The target was a bacterial holo-[acyl-carrier-protein] synthase.

Target sequence: MGIDHCEVERVARTLERFGERFLRRVFTEEEVRYCLRFSSPAERLAARFAAKEATAKALGTGLSHGVGWKMIEVRREKGKEPRLYLSGRAAVIACERGIMRWHLAITHAGGLATAIVIGEGGWNSGSEREPAAKSEEEPTAGS

Starting nanobody, numbered sequentially along the chain: EVQLVESGGGVVQPGGSLRLSCVASRITYSPPAIAWYRQTPGNQRDWLATIFRTGTAYYADSVKGRFTVSRDNAKNTVYLQMNSLRPEDTALYYCRDLVRGYWGQGTLVTVSS

Structure prediction before any mutation:
């Protein structure tokens, strides 16, 4: 499990200072395009930043051991909850650790974005299975 | 005070082209990113494209391939080239400073036969 938060104003200042370089370093093209649809993209970018850090904590690696920012992608279809997609080294480590399913909850309120991530093992993980935590979206986490 | 001024709107036939401009009035400030939006009566503003100071651009699926955003940093100007225009592109077009949140006044584009 992982939890992390990100200040929305920190993301806004980073965008002002570094612009696209920050976006290209941390976010996938799809994440950027999704967030740019909104009048305050910093809120949704901060939520994705927090989700990436929370996922890296749940993997036990942090953003190290070959796990990069873009290997942890948050996708959201209109009217649906956000979901995690892992690629590259992050996906390999998740598989090695027997993580078969991801649960993500995001909220942002009061200038702070928060993400909770739970990695769920499958039957071949050797762990007793617990009821999966469900993705939750707080009322302030919407568009 | 920073002002954004759109221009280049007008009446054009379906299939035609138009180029919009967005000029930032303050010489000492170069917006890190400028976005284009459009609005029809009774609807929310729809995002179309964003261009960064570096010239890299992102597009909404609805206009990708037809619209191109570009930027002349020396003139503090962002352009929206609109090709293959359709009647549903009729709207008031706005540019916006993405980081500071300033909006322009809008320029009207009418696509009508």
């Amino acid at each position: 499990m992982g939890i992390d938060h990100c200040e929305v104003e920190r993301v806004a200042r980073t965008l002002e200072r570094f612009g696209e370089r920050f976006l290209r370093r941390v976010f996938t093209e799809e994440e950027v395009r999704y967030c740019l649809r909104f009048s305050s993209p910093a809120e949704r970018l901060a939520a994705r930043f927090a989700a990436k850090e929370a996922t890296a904590k749940a993997l036990g690696t942090g953003l190290s051991h070959g796990v990069g920012w873009k290997m942890i992608e948050v996708r959201r279809e209109k009217g649906k909850e956000p979901r995690l997609y892992l690629s590259g080294r992050a996906a390999v480590i998740a598989c090695e650790r027997g993580i078969m399913r991801w649960h993500l909850a995001i909220t942002h309120a009061g200038g702070l974005a928060t993400a909770i991530v739970i990695g769920e093992g499958g039957w071949n993980s050797g762990s007793e299975r617990e009821p999966a935590a469900k993705s939750e979206e707080e009322p302030t986490a919407g568009s | 005070e920073v002002q954004l001024v759109e221009s280049g709107g007008g009446v054009v036939q379906p299939g035609g082209s138009l180029r919009l401009s967005c000029v930032a009035s303050r010489i000492t400030y170069s917006p890190p990113a400028i976005a284009w939006y459009r609005q029809t009566p009774g609807n929310q503003r729809d995002w179309l494209a964003t261009i960064f100071r570096t010239g890299t651009a992102y597009y909404a699926d609805s206009v990708k391939g037809r619209f191109t955003v570009s930027r002349d940093n020396a003139k503090n100007t962002v352009y929206l080239q609109m090709n293959s225009l359709r009647p549903e592109d009729t709207a008031l077009y706005y540019c916006r400073d993405l980081v500071r949140g300033y909006w322009g006044q809008g320029t009207l584009v009418t696509v009508s036969s």

Every structure and every gain, loss or lack of change described here was computed, not measured.

The first trial replaced Arg96 in the nanobody's CDR3 with Lys. The arginine lay against the target's Ser39, a loop residue, and hydrogen-bonded to its backbone. The replacement was predicted to be neutral, and the starting design remained the baseline. Lysine kept the hydrogen bond but not the packing, which suggested that the packing counted for little.

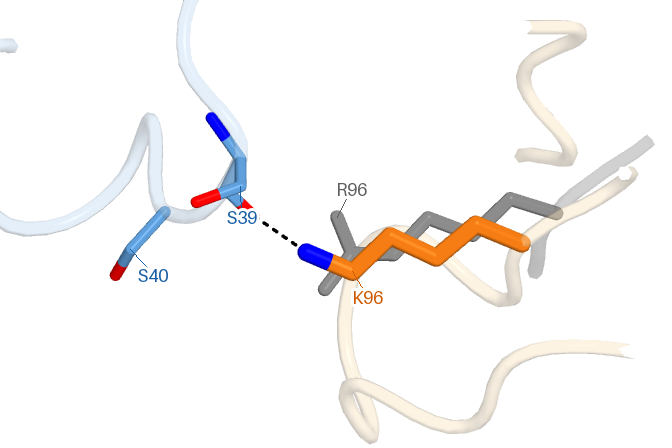
Arg96 to Lys near the target's Ser39 and Ser40, with the old side chain gray, the new one orange and target residues blue. Dashes in these pictures mark polar contacts in a single prediction; the text counts only contacts that most of the models share.

The second trial changed Phe52 to Gln in CDR2, where the ring rested on the target's helical residues Glu20 and Leu23. The predicted effect was strongly negative. The variant could not be placed reliably on the target, perhaps because a flexible, polar amide was a poor substitute for a flat, nonpolar ring beside a leucine.

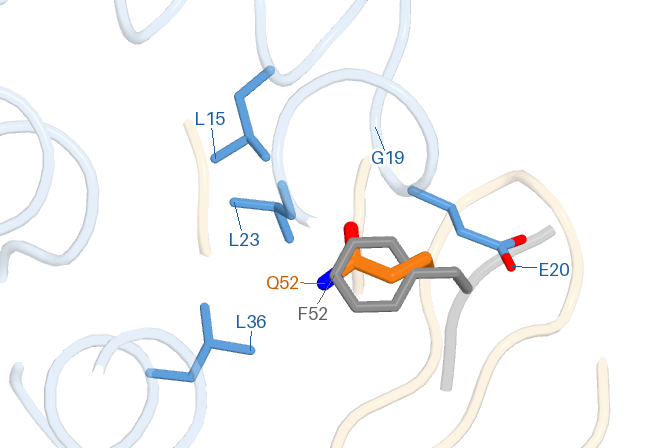
Phe52 to Gln, with the target's Gly19, Glu20 and Leu23.

The third trial combined Phe52 to Ser with Arg96 to Asn, altering both the ring on the target's Glu20 and Leu23 and the side chain at its Ser39. The pair was predicted to destabilize the complex severely. Again no dependable binding mode emerged. Loss of the ring was the natural suspect after the glutamine result, but the two effects could not be separated.

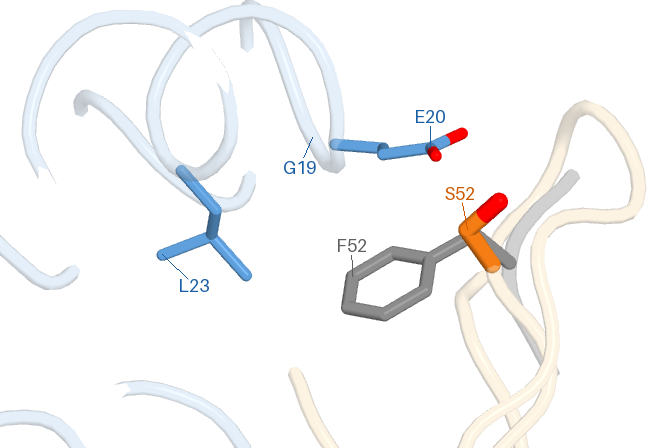
Phe52 to Ser, laid onto the earlier design's pose beside the target's Gly19, Glu20 and Leu23.

Next came Thr56 to Val in CDR2. The threonine both touched the target's Glu20 and hydrogen-bonded to it. This variant was predicted to bind more tightly and became the baseline. Valine, similar in shape but with a methyl in place of the hydroxyl, gave up the bond and stayed against Glu20. Elsewhere, the nanobody's Leu98 reached the target's Leu36, while its Tyr58 stopped packing against the target's Arg33. An exposed hydrogen bond competes with water, so nonpolar contact with the glutamate's carbon chain may have been worth more.

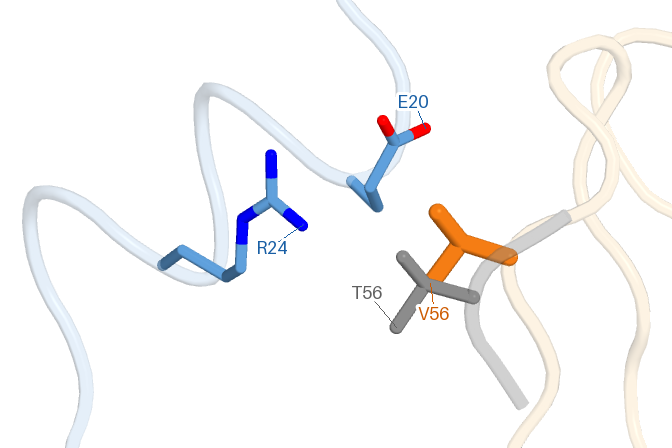
Thr56 to Val, with the target's Glu20 and Arg24.

In the fifth trial, Val99 to Thr put a hydroxyl on a CDR3 side chain that sat against the target's helical Leu15 and Glu16. The computed effect was negligible, and valine stayed. Threonine touched only Glu16, and the nanobody's Leu98 slipped off the target's Leu36. Neither lost contact seemed essential.

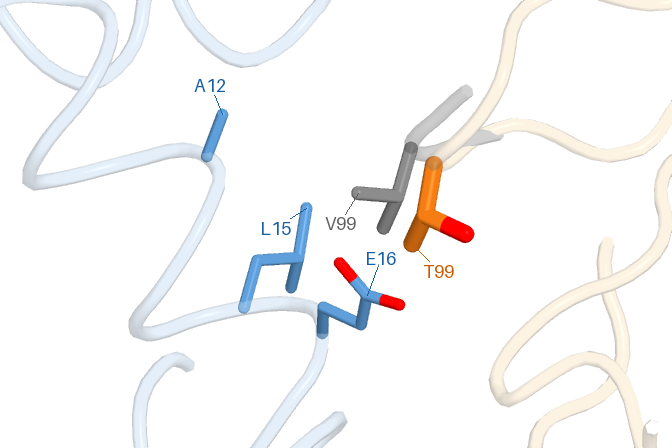
Val99 to Thr, with the target's Ala12, Leu15 and Glu16.

The sixth trial, Val56 to Leu, lengthened the side chain lying on the target's Glu20. It was computed to be unfavorable. Leucine still met Glu20, so the contacts offered no explanation. Possibly the site suited a compact side chain branched close to the backbone, as both threonine and valine are.

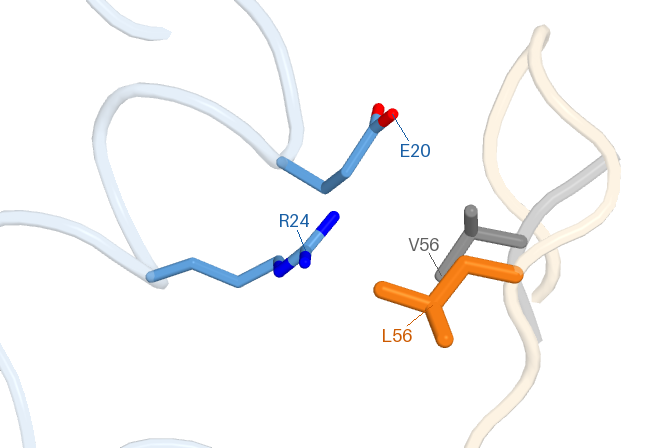
Val56 to Leu, with the target's Glu20 and Arg24.

Phe52 to Tyr followed, at a ring that in this baseline covered the target's Gly19 as well as Glu20 and Leu23. The variant was predicted to bind far more weakly. Its placement on the target became uncertain. Aromatic character alone was evidently insufficient, and the added hydroxyl may have lacked room or a hydrogen-bonding partner.

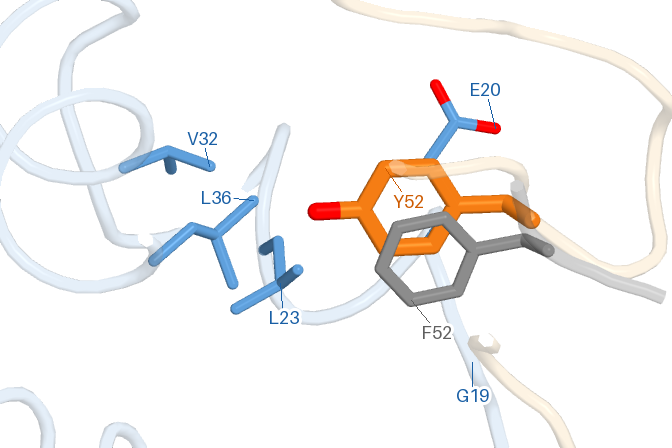
Phe52 to Tyr, with the target's Gly19, Glu20, Leu23 and Leu36.

The eighth trial changed Leu98 to Met in CDR3, where the leucine bridged the target's Leu36 and Pro41. This was predicted to be deleterious, so leucine was retained. Methionine touched only Pro41. Its flexible, unbranched chain may have filled this nonpolar spot less snugly.

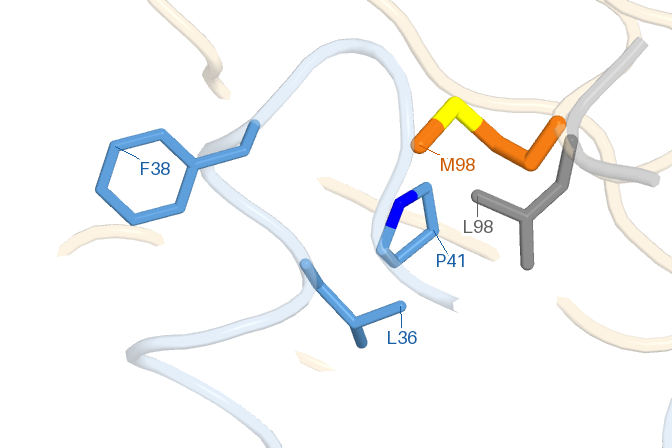
Leu98 to Met, with the target's Leu36, Phe38 and Pro41.

The ninth trial paired Tyr58 to Trp with Leu98 to Trp. The CDR2 tyrosine lay on the target's Val32 and Leu36, and the leucine on its Leu36 and Pro41. Together, the replacements were predicted to destabilize the complex, and neither was kept.

Both tryptophans reached further across the target, Trp58 adding Glu29 and Arg33, and Trp98 adding Leu15 and Leu23. The nanobody's Arg100 also gained a salt bridge to the target's Glu9. However, the salt bridge from framework Asp61 to the target's Arg33 disappeared, as did Val99's contact with the target's Glu16. The extra bulk may have disturbed the fit, though neither ring could be blamed individually.

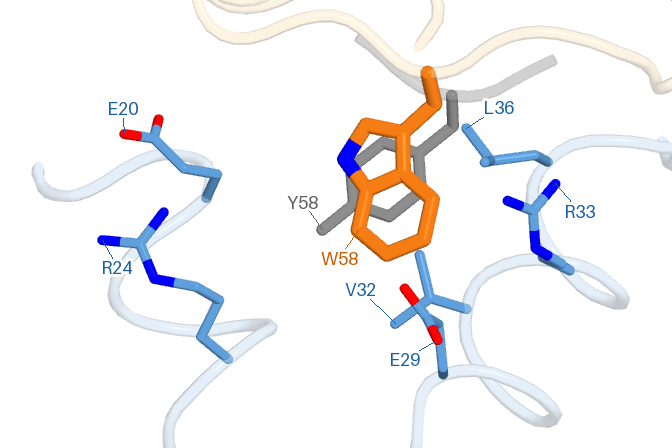
Tyr58 to Trp, with the target's Glu29, Val32, Arg33 and Leu36.

The tenth trial was Arg53 to Asn, at a CDR2 residue that only grazed the target's Glu16. The predicted effect was negative. Asparagine made no lasting contact with the target. So marginal a contact hardly explained the loss, but the arginine's charge may have attracted the acidic Glu16 from a distance.

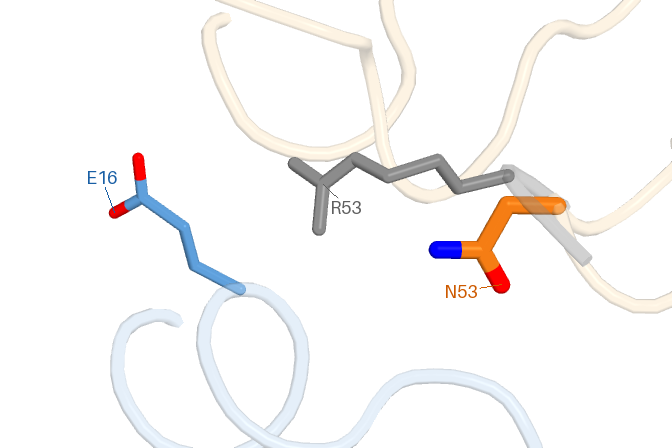
Arg53 to Asn, with the target's Glu16.

Phe52 to His then placed a smaller ring where phenylalanine covered the target's Gly19, Glu20 and Leu23. It was computed to be highly unfavorable. No trustworthy model of the complex resulted. Like glutamine and tyrosine, histidine brought polar atoms to a site that appeared to need a wholly nonpolar side chain.

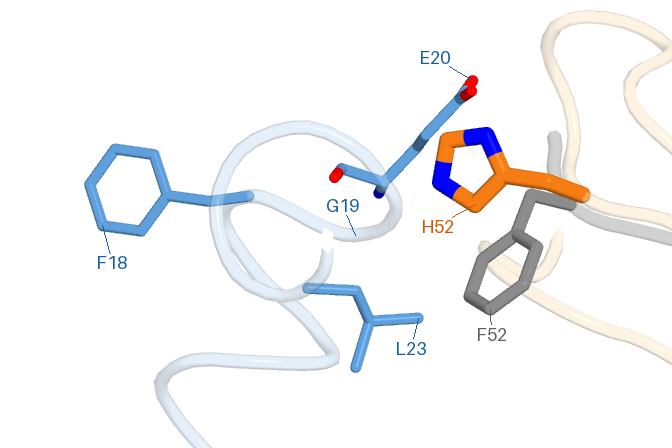
Phe52 to His, with the target's Phe18, Gly19, Glu20 and Leu23.

The twelfth trial, Tyr58 to Leu, exchanged the ring lying on the target's Val32 and Leu36 for an aliphatic group. Much weaker binding was predicted. The nanobody no longer had a well-defined position, suggesting that this helix face needed a broad, flat partner and that hydrophobicity alone would not do.

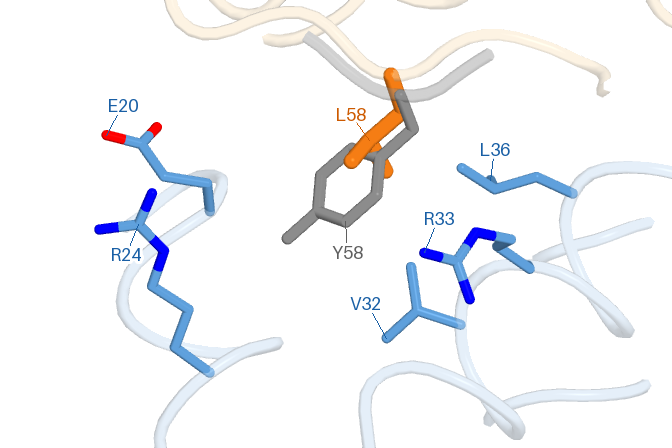
Tyr58 to Leu, with the target's Val32, Arg33 and Leu36.

Arg96 to Ile came next, at the side chain that touched the target's Ser39 and bonded to its backbone. It was predicted to be neutral, and arginine stayed. Isoleucine scarcely reached Ser39, but the nanobody's framework Tyr37 now packed against the target's Arg37 and hydrogen-bonded to the backbone there and at Ser39. Meanwhile, Leu98 lost touch with the target's Leu36. The tyrosine may have compensated for the arginine by satisfying the same stretch of backbone.

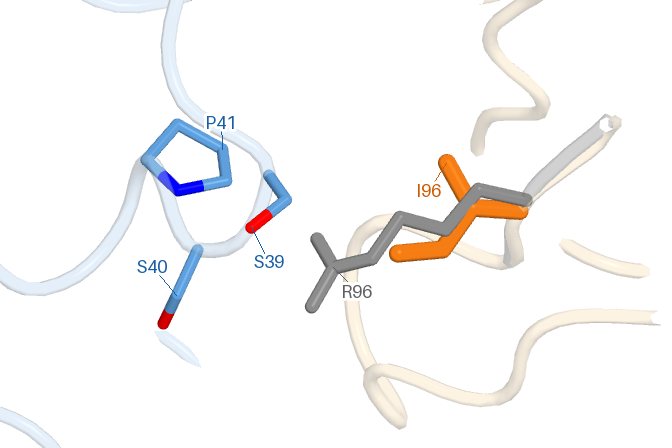
Arg96 to Ile, with the target's Ser39, Ser40 and Pro41.

The fourteenth trial changed Val99 to Ile, enlarging the side chain against the target's Leu15 and Glu16. The replacement was predicted to be beneficial and joined Val56 in the new baseline. Isoleucine had the same partners, so the contacts did not reveal the cause. Its extra carbon may have filled the space better, which would fit the lack of change with valine-sized threonine.

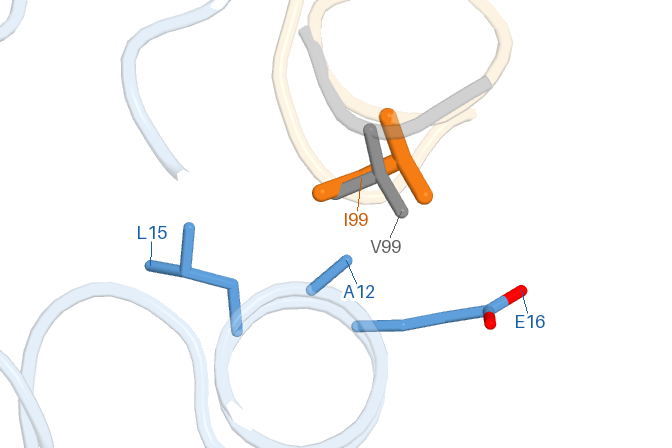
Val99 to Ile, with the target's Ala12, Leu15 and Glu16.

On this baseline, the fifteenth trial revisited Phe52 to Tyr, with the original ring still on the target's Gly19, Glu20 and Leu23. The predicted effect was strongly negative. Once more the binding mode was unresolved, so the improvement in CDR3 had apparently not made the hydroxyl any easier to accommodate.

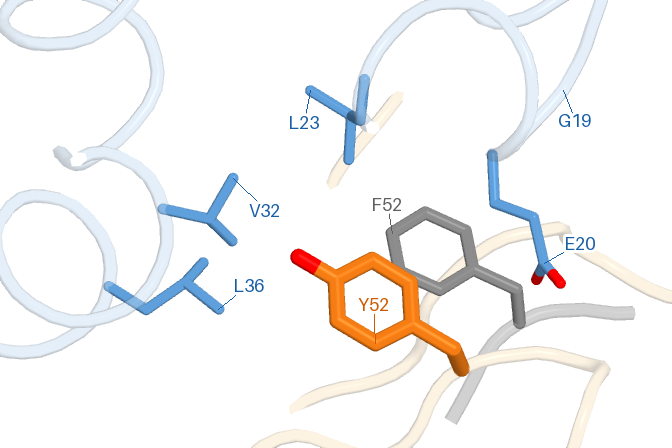
Phe52 to Tyr in the Ile99 background, with the target's Gly19, Glu20, Leu23 and Leu36.

The sixteenth trial combined Ile34 to Val with Leu98 to Ile. Ile34, in CDR1, had no consistent contact with the target, whereas Leu98 touched its Leu36 and Pro41. The pair was predicted to stabilize the complex, and both entered the baseline.

Val34 likewise stayed clear of the target. Ile98 kept only Pro41, but the nanobody's Phe52 now reached the target's Leu36. Subtle repacking may have helped, although neither replacement could be credited alone. Since Met98 had also let go of Leu36, that loss by itself probably did not explain methionine's result.

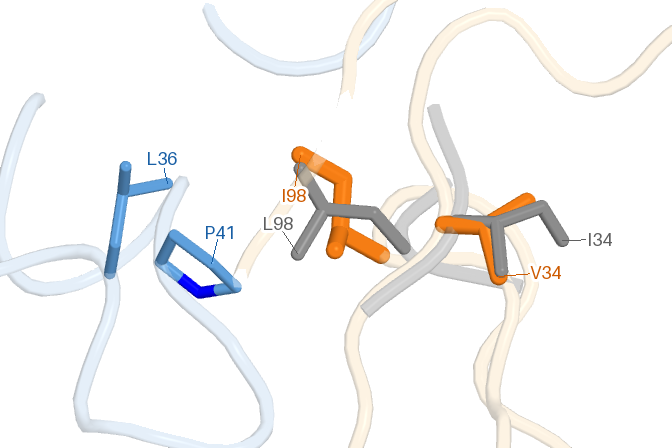
Leu98 to Ile, made together with Ile34 to Val, with the target's Leu36 and Pro41.

The seventeenth trial returned to Phe52 to His, with the phenylalanine now spanning the target's Gly19, Glu20, Leu23 and Leu36. This was predicted to be severely deleterious, and the baseline stood. The complex again could not be modelled with confidence, consistent with a polar ring being ill suited to a site flanked by leucines.

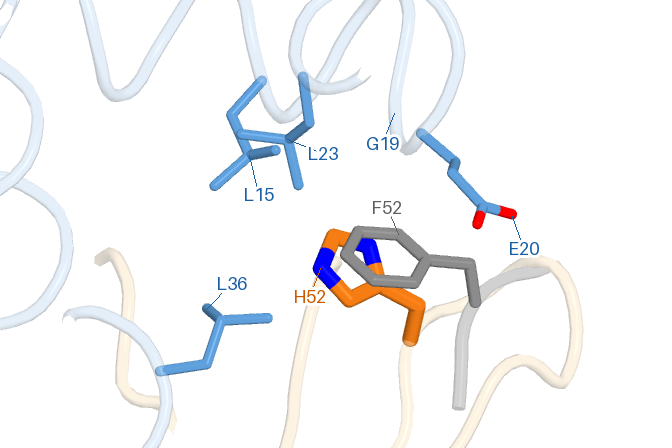
Phe52 to His in the Val34 and Ile98 background, with the target's Gly19, Glu20, Leu23 and Leu36.

The best design thus came from the sixteenth trial and carried Ile34 to Val, Thr56 to Val, Leu98 to Ile and Val99 to Ile. It was predicted to bind far more tightly than the starting nanobody, with a confidently modelled interface.

Final sequence: EVQLVESGGGVVQPGGSLRLSCVASRITYSPPAVAWYRQTPGNQRDWLATIFRTGVAYYADSVKGRFTVSRDNAKNTVYLQMNSLRPEDTALYYCRDIIRGYWGQGTLVTVSS

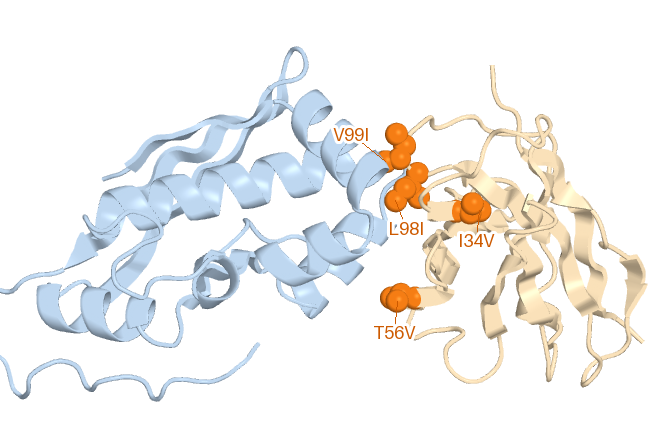
The whole final complex, with the target pale blue, the nanobody pale orange and the side chains that differ from the start as orange spheres.

Against this target, the predictions favored ring-shaped side chains in CDR2 on a largely helical surface: Phe52 over the target's Gly19, Glu20, Leu23 and Leu36, and Tyr58 over its Val32 and Leu36. Around these, they favored compact, branched, nonpolar residues, with Val56 against the target's Glu20 and Arg24, Ile99 against its Leu15 and Glu16, and Ile98 against its Pro41, the last supported only in combination with Val34. Arg53 was preferred to asparagine, while position 96 accepted arginine, lysine or isoleucine.

Several nanobody contacts persisted in the best model without being tested directly. Trp47 and Thr50 lay on the target's Leu36, Thr54 hydrogen-bonded to its Glu20, and Asp61 and Arg100 formed salt bridges to its Arg33 and Glu16, respectively.

The predictions argued most strongly against polar atoms at nanobody position 52 and against trading the ring at 58 for leucine. They also disfavored leucine at 56, methionine at 98 and paired tryptophans at 58 and 98, where a wider footprint did not bring tighter predicted binding.